# Swapping side chains on a nanobody against an ASCH domain protein

The target is an ASCH domain-containing protein from Bacteroidota.

Target sequence: MKTISIRQPWASLICHGIKDIENRTWSCPKKYLGQRVLIHSSGKPLNYDNFYDSILTNEQLLALPENKEWKDFNFCTGSIIGSVKIVDCVQNHSSIWAEKGVYNWVLKDAILFDKPISNVKGKLSFWDYPYCGIEER

Starting nanobody, numbered sequentially along the chain: QVQLVESGGGLVQPGGSLRLSCAASGSSFIIHLMGWYRQAPGEQRESVASMQSNGKAGYADSVKGRFTISRDNAKNTVALQMNSLKPEDTAVYYCHALTIIDGRISLYWGQGTQVTVSS

In silico complex, binder last:
């Protein structure tokens, strides 16, 4: 199944359905529009102290759900944590998650797995992971 | 348990100035985000200005250039200097705070302070 690697905290925010955009310097290939992809989480493990050095805008911080704990976001790394549908690729999208000057991949129907697939090394671009849980697409 | 207390609201003429203050109590740590929302009668509550503990400030387009947010991290206080006030700035202004403690996200609101801009 096609997989993309995304750094934390963005991977978990996407899989929780909070972040509806993936920002990339390259356009999403048309063949992947309408496709569900696995989300591989990468980067350093986050802890609550890292949020004080947050790169979020004030609007993005205020979009975080109240009364969530660290474990509820599942900020693990080196793991396949869920899946999402890529439905469009645009520039200058109005979402608070959209960055200017790059391509905004519009995401829908996010799924967070109950248990991540741990110890998975990430790769660049779209890459194949042998995933049996939802291969009956 | 964080509690927020606003002060500095009142009645002012168009073109006038007010300074709102908000103090947070019940916290032994620096609050990650502090700021101000406002709500006029029959309208939805809207963000006015906010500031992260690292000094990153954000403003609504309608107040940019007229309002200035500042904060004191050691005291967990936030202030809003409101200049060139317009009748459309009339609202109840609420202090708000966002905390992230042991990964837990919590949002707190003050009771609000009335700002009225009228001749």
């Amino acid at each position: 199944m096609k997989t993309i690697s995304i750094r934390q905290p963005w991977a978990s925010l996407i899989c929780h359905g909070i972040k509806d955009i993936e920002n990339r310097t390259w356009s999403c290939p048309k063949k992947y529009l309408g496709q569900r992809v696995l989300i591989h989480s990468s980067g350093k493990p986050l802890n609550y102290d890292n949020f004080y050095d947050s790169i979020l805008t004030n609007e993005q911080l205020l979009a975080l759900p109240e009364n969530k704990e660290w474990k509820d976001f599942n900020f693990c790394t080196g793991s396949i944590i869920g899946s999402v549908k890529i439905v469009d690729c645009v520039q200058n999208h109005s979402s608070i998650w959209a960055e200017k000057g790059v391509y905004n991949w519009v995401l829908k129907d996010a799924i967070l797995f109950d248990k991540p697939i741990s110890n998975v090394k990430g790769k660049l671009s779209f890459w194949d992971y042998p995933y049996c849980g939802i291969e009956e697409r | 348990q964080v509690q927020l207390v606003e002060s500095g609201g009142g009645l002012v003429q168009p073109g006038g100035s007010l300074r709102l203050s908000c103090a947070a109590s019940g916290s032994s740590f620096i609050i990650h985000l502090m700021g101000w929302y406002r709500q006029a009668p029959g309208e939805q509550r809207e963000s006015v200005a906010s500031m992260q503990s690292n000094g990153k400030a954000g403003y609504a387009d309608s107040v940019k250039g007229r309002f200035t947010i500042s904060r004191d991290n050691a005291k967990n206080t936030v202030a809003l200097q409101m200049n060139s006030l317009k009748p459309e700035d009339t609202a109840v202004y609420y202090c708000h705070a966002l905390t992230i403690i042991d990964g837990r996200i919590s949002l707190y609101w003050g009771q609000g302070t009335q700002v009225t801009v009228s001749s």

All structures and effects here are computed from predicted complexes, not measured.

## G103R + L107Y

What do larger side chains do in the nanobody's CDR3? G103 makes a backbone-to-backbone hydrogen bond with target W70, while L107 rests on target E66 and bonds to it through its own backbone.

Result: The pair is expected to enhance affinity, and becomes the parent. R103 keeps the backbone bond and lies against target Y48 and W70. Y107 packs against target L62 and E66 and hydrogen-bonds to the backbone of L61, L62 and L64. Either swap could be responsible.

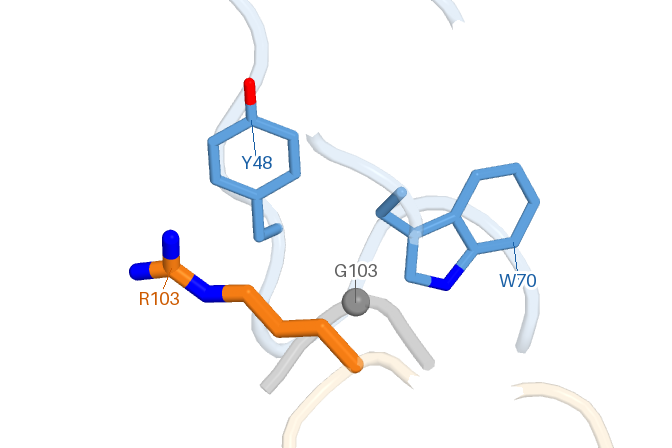
G103R beside target Y48 and W70, with the old side chain gray, the new one orange and target residues blue. Each close-up shows one of several predicted models, with close polar atoms joined by dashes; the description keeps to bonds found in a majority of the models.

## Y107M

Can methionine stand in for that tyrosine, with its bonds to the target backbone at L61, L62 and L64?

Result: Methionine is expected to reduce affinity, so the parent stays. M107 still covers target L62 and E66 but has no hydroxyl for those bonds, which probably matters in this parent.

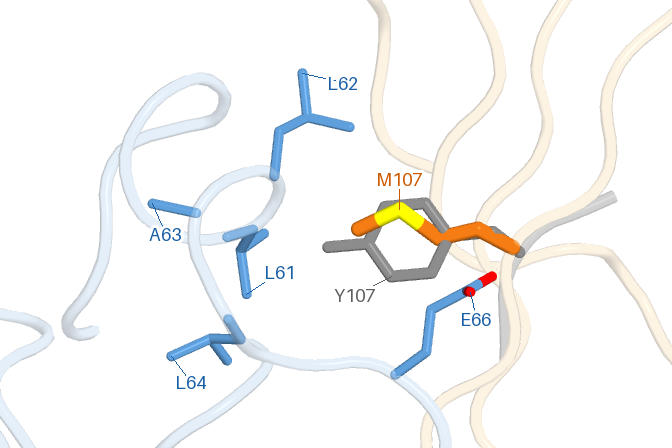
Y107M with target L61, L62, L64 and E66.

## R104Q

Does CDR3 position 104 need a charge? R104 lies along target E69 and forms a salt bridge with it.

Result: A reduction in affinity is expected, and R104 is kept. Glutamine turns to hydrogen-bond with target N67, apparently a poor trade for pairing with an acidic loop residue.

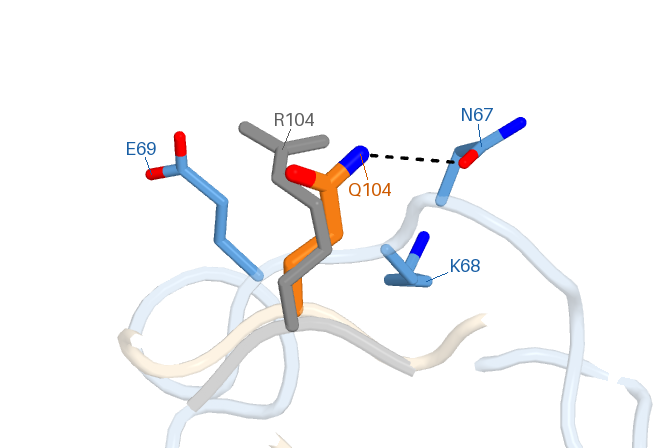
R104Q with target N67, K68 and E69.

## Q52E + S53G

How does CDR2 respond to an acid and a glycine? Nanobody Q52 hydrogen-bonds to target N58 and the L56 backbone and touches L61, while S53 only grazes target D53.

Result: This variant is expected to reduce affinity sharply and is dropped. No reliable binding pose emerges. One possibility is that glutamate, which cannot donate hydrogen bonds as glutamine does, sits badly near backbone carbonyls and target D53.

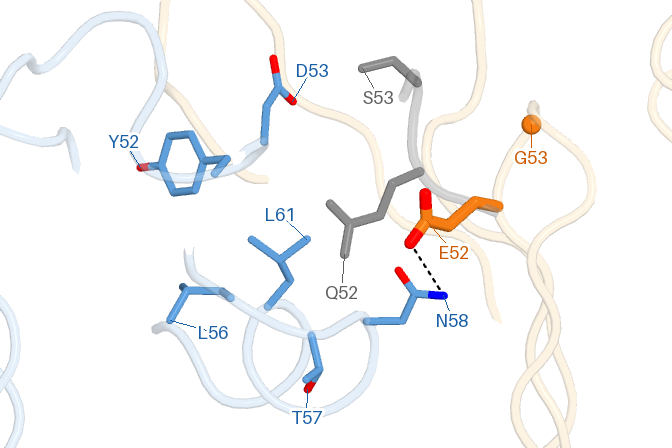
Q52E + S53G with target D53, L56, N58 and L61.

## S53G + S106K

What if the glycine comes with a CDR3 lysine instead? Nanobody S53 and S106 make only glancing contact, with target D53 and E66 respectively.

Result: Together they are expected to enhance affinity, giving a new parent. K106 packs against and hydrogen-bonds to target N67, while G53 has no lasting contact. Nearby, nanobody H32 engages target Y52 and D53, and nanobody Q52 lets go of target L56 and L61. The credit cannot be divided, but glycine is evidently tolerable here, casting suspicion on Q52E in the previous variant.

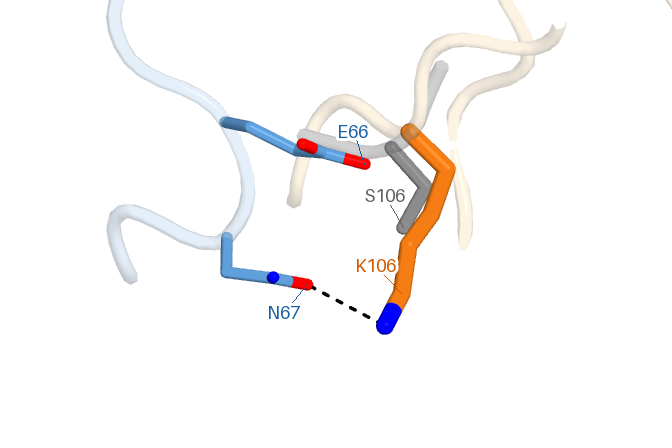
S106K with target E66 and N67.

## R103V + K106Q

Can neutral residues replace these CDR3 charges? R103 touches target Y48 and W70 and bonds through its backbone to Y52, while K106 engages target N67.

Result: Expected affinity falls steeply, and the parent stands. V103 makes a backbone bond with target W70 and touches K71. Q106 still bonds to target N67 but no longer packs against it. Losing positive charge near an acidic loop may hurt, as may losing arginine's aromatic contacts.

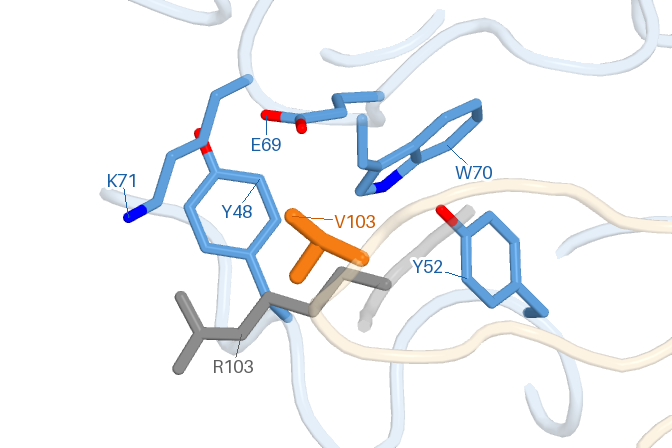
R103V with target Y48, Y52, W70 and K71.

## L98A + I105T

What happens when hydrophobic CDR3 residues shrink? L98 touches target L61, while I105 nestles against target Y52 and L64 and pairs backbones with N67.

Result: A large reduction in affinity is expected, so neither swap is kept. The complex has no dependable pose. Alanine is short and threonine partly polar, so they probably cover this greasy surface poorly.

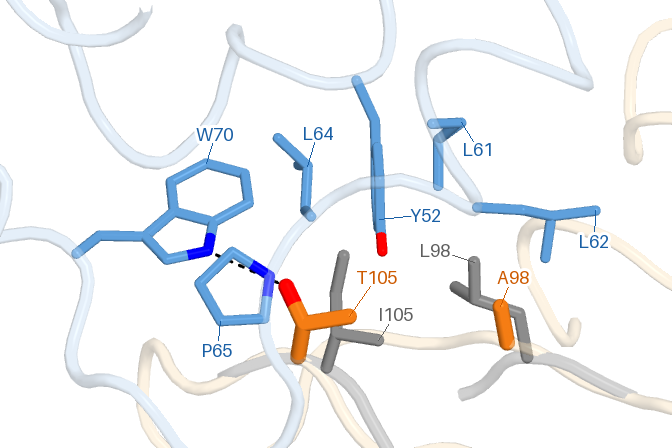
L98A + I105T with target Y52, L61, L62 and L64.

## R104I

Would a hydrophobic residue suit position 104? In this parent, nanobody R104 simply packs against target N67 and E69.

Result: Isoleucine is expected to reduce affinity greatly and is discarded. It touches the same residues, so the local contacts do not explain the drop. As with R104Q, lost positive charge near target E69 is a plausible cause.

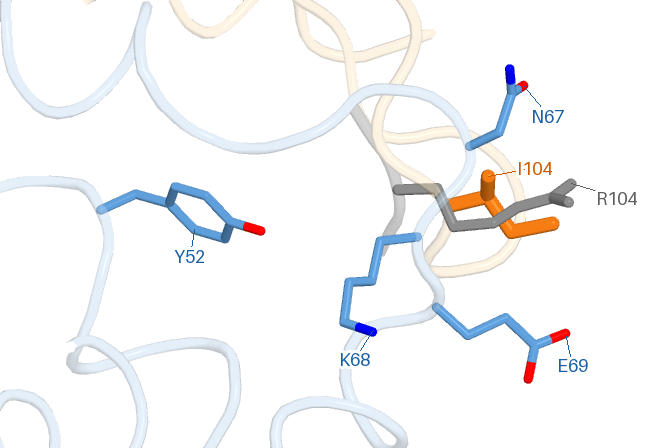
R104I with target N67, K68 and E69.

## Q52R

How does a longer, basic residue fare in CDR2? Nanobody Q52 now only hydrogen-bonds to target N58.

Result: Arginine is expected to enhance affinity and joins the parent. R52 keeps that bond, packs against target N58 and adds bonds to the target backbone at Y52, D53 and L56. Its reach and donor-rich guanidinium group seem well matched to these carbonyls.

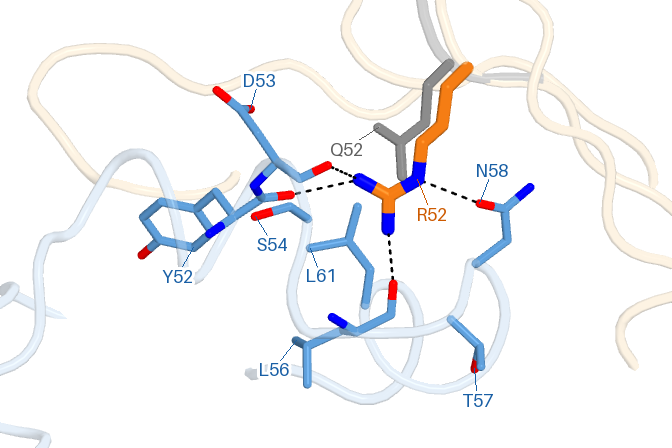
Q52R with target Y52, D53, L56 and N58.

## I100H + I105K

Can polar residues replace these CDR3 isoleucines? Both touch target Y52, and I105 also meets target L64 and pairs backbones with N67.

Result: The pair is expected to reduce affinity substantially, leaving the parent unchanged. H100 shifts to target Y48. K105 bonds to the target backbone at P65, E66 and K68 but leaves L64. The new hydrogen bonds probably cannot repay the lost hydrophobic packing.

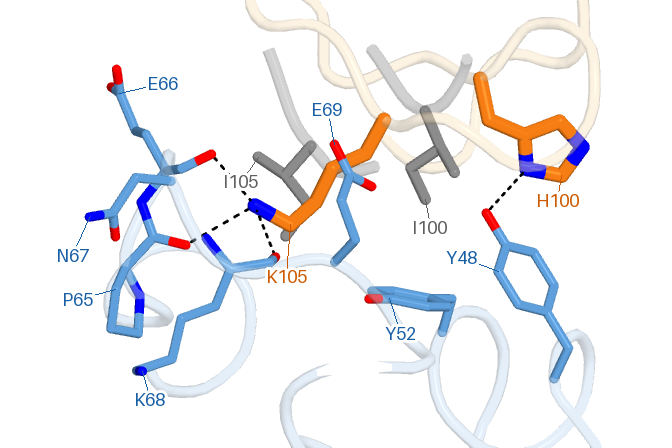
I100H + I105K with target Y48, Y52 and the P65–E69 loop.

## S50L + Y107L

What if leucines replace hydroxyl-bearing residues? S50 in CDR2 hydrogen-bonds to target N58, while Y107 bonds to the target backbone at L61, L62 and L64 and packs against L62 and E66.

Result: Reduced affinity is expected, and the parent remains. L50 touches target N58 and L62 without hydrogen bonding, and L107 holds only target E66. Both sites lose polar contacts, so either could account for the decline.

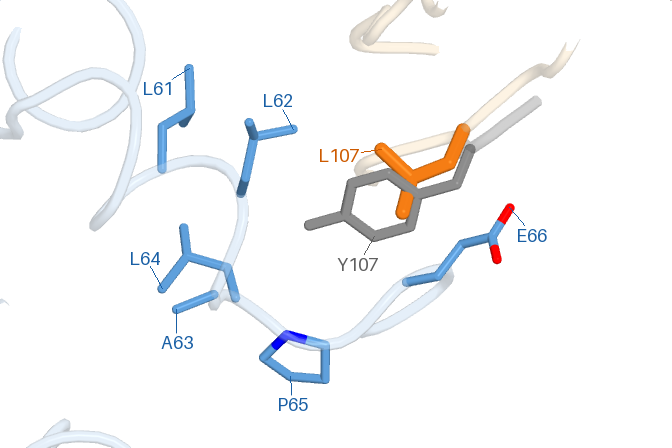
Y107L with target L61, L62, L64 and E66.

## R52S + I100R

Can the arginine move from CDR2 to CDR3? Nanobody R52 bonds to target N58 and the backbone of Y52, D53 and L56, while I100 rests on target Y52.

Result: The move is expected to reduce affinity and is not adopted. R100 touches target Y48 and Y52 and bonds to Y48, but nanobody S52 scarcely reaches target N58. The lost CDR2 bonds likely outweigh the additions.

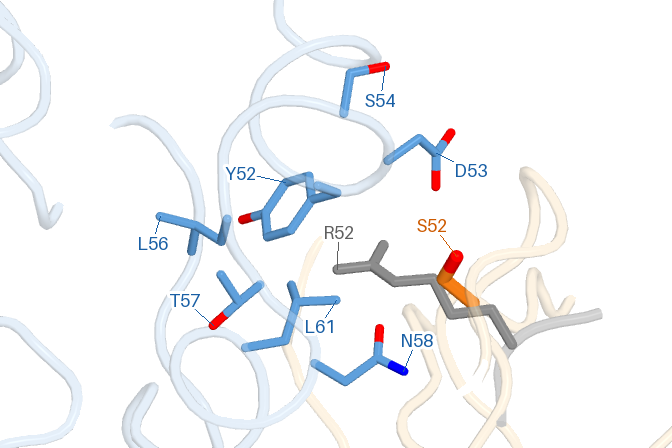
R52S with target Y52, D53, L56 and N58.

## L33Y + G58S

Is there room for more bulk around target N58? L33 in CDR1 touches target N58 and L62, while G58 in the nanobody's CDR2 just brushes target N58.

Result: These swaps are expected to enhance affinity, and both are carried forward. Y33 spreads across target N58, L61 and L62, and nanobody S58 hydrogen-bonds to target N58. Wider coverage and the new bond could each help, even though framework residue Y37 loses touch with target L62.

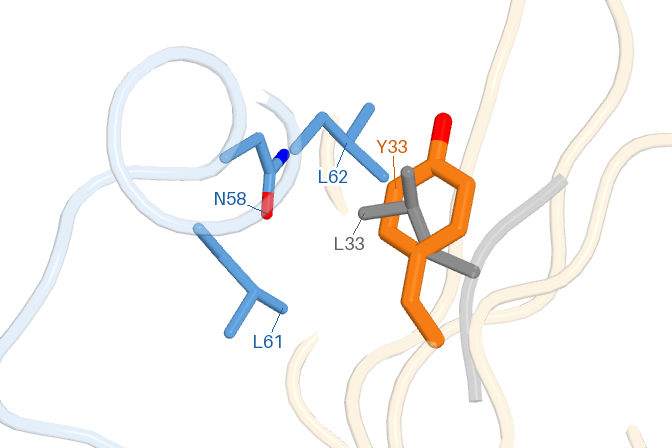
L33Y with target N58, L61 and L62.

## Y33L + R52N

Will smaller residues do here? Nanobody Y33 covers target N58, L61 and L62, while R52 touches target L61 and bonds to N58 and the Y52 and L56 backbone.

Result: Affinity is expected to drop, so the parent holds. L33 touches the same residues as tyrosine, but nanobody N52 bonds only to the backbone of target D53. That points toward the shorter reach at position 52, without clearing Y33L.

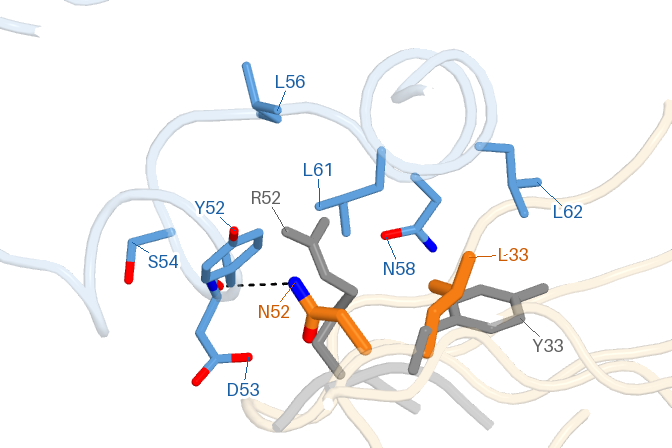
Y33L + R52N with target Y52, D53, L56, N58, L61 and L62.

## R52S + R103G

What do these arginines contribute? Nanobody R52 bonds to target Y52, L56 and N58, while R103 now lies against target E69.

Result: Removing both is expected to reduce affinity markedly, and they stay. Nanobody S52 and G103 only skim the target, and nanobody S58 loses its bond to target N58. Lost reach and lost charge probably both matter.

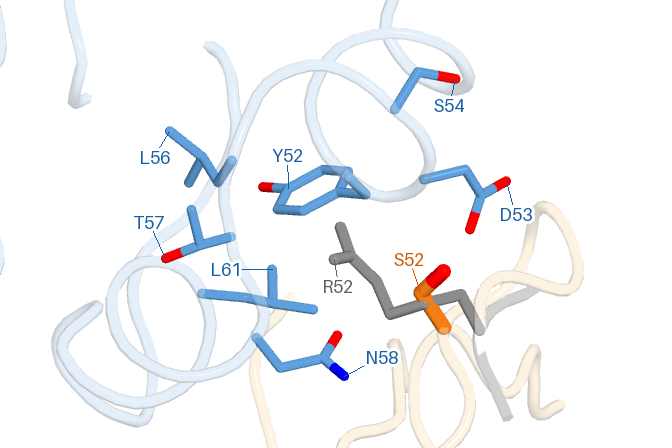
R52S with target Y52, D53, L56 and N58.

## R104K + Y107M

How do lysine and methionine fare together in CDR3? R104 salt-bridges to target E69 and bonds to the N67 backbone, while Y107 bonds to the target backbone at L61, L62 and L64.

Result: Affinity is expected to stay about the same, and the parent is retained. K104 touches target N67 and E69 without a salt bridge, and M107 covers target L62 and E66. Keeping the positive charge may be enough at 104. The contacts do not explain why Y107M, costly alone earlier, is tolerated here.

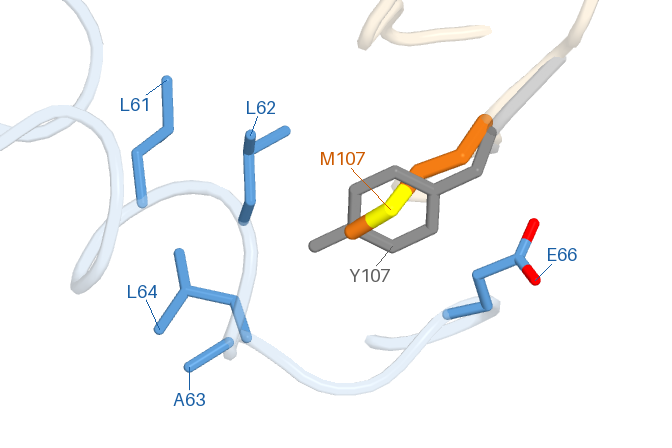
Y107M with target L61, L62, L64 and E66.

## I105K

What does lysine do at 105 on its own? Nanobody I105 sits among target Y52, L64, E66 and F73 and pairs backbones with N67 and K68.

Result: A large loss of affinity is expected, so I105 stays. K105 bonds to the target backbone at L61 and L64 but gives up Y52, F73 and the backbone pairing. A charged tip appears ill suited to this largely hydrophobic site.

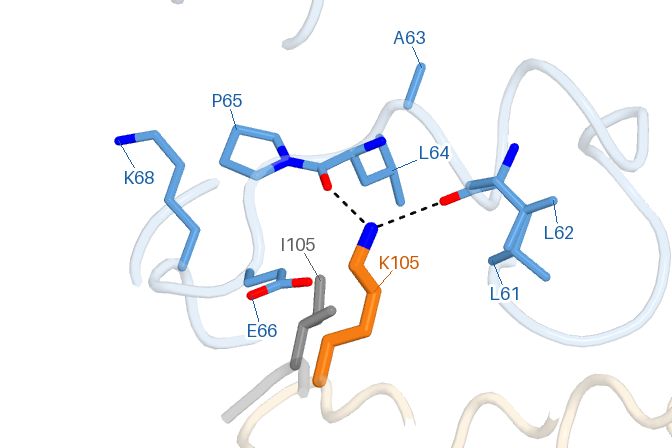
I105K with target L61, L64, E66 and K68.

## What this target wants

The best design carries L33Y + Q52R + S53G + G58S + G103R + S106K + L107Y. Its modelled interface is confident, and it is expected to bind far more tightly than the starting nanobody.

Final sequence: QVQLVESGGGLVQPGGSLRLSCAASGSSFIIHYMGWYRQAPGEQRESVASMRGNGKASYADSVKGRFTISRDNAKNTVALQMNSLKPEDTAVYYCHALTIIDRRIKYYWGQGTQVTVSS

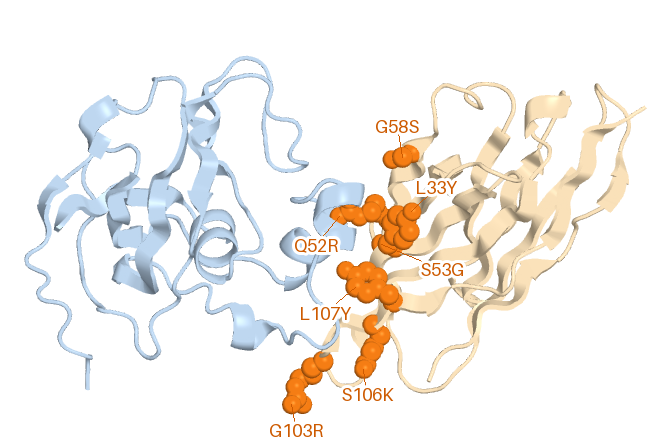
The final complex, with the target pale blue, the nanobody pale orange and changed side chains as orange spheres.

The predictions favor hydrophobic contact at the center: nanobody I105 against target Y52, L64 and F73, with L98 and Y33 over the helical L61 and L62. They favor a long hydrogen-bond donor, arginine, at nanobody position 52, with serines at 50 and 58 bonding to target N58.

Along the target's acidic E66–E69 loop, the predictions favor positive charge, most clearly at nanobody position 104 and less certainly at 103 and 106. Tyrosine is preferred at 107, where it can bond to the target backbone, although that advantage depends on context.

They argue against lysine at 105 and neutral residues at 104. On the weaker evidence of paired swaps, they also discourage short or acidic residues at 52 and shrinking the hydrophobic residues at 98 and 105.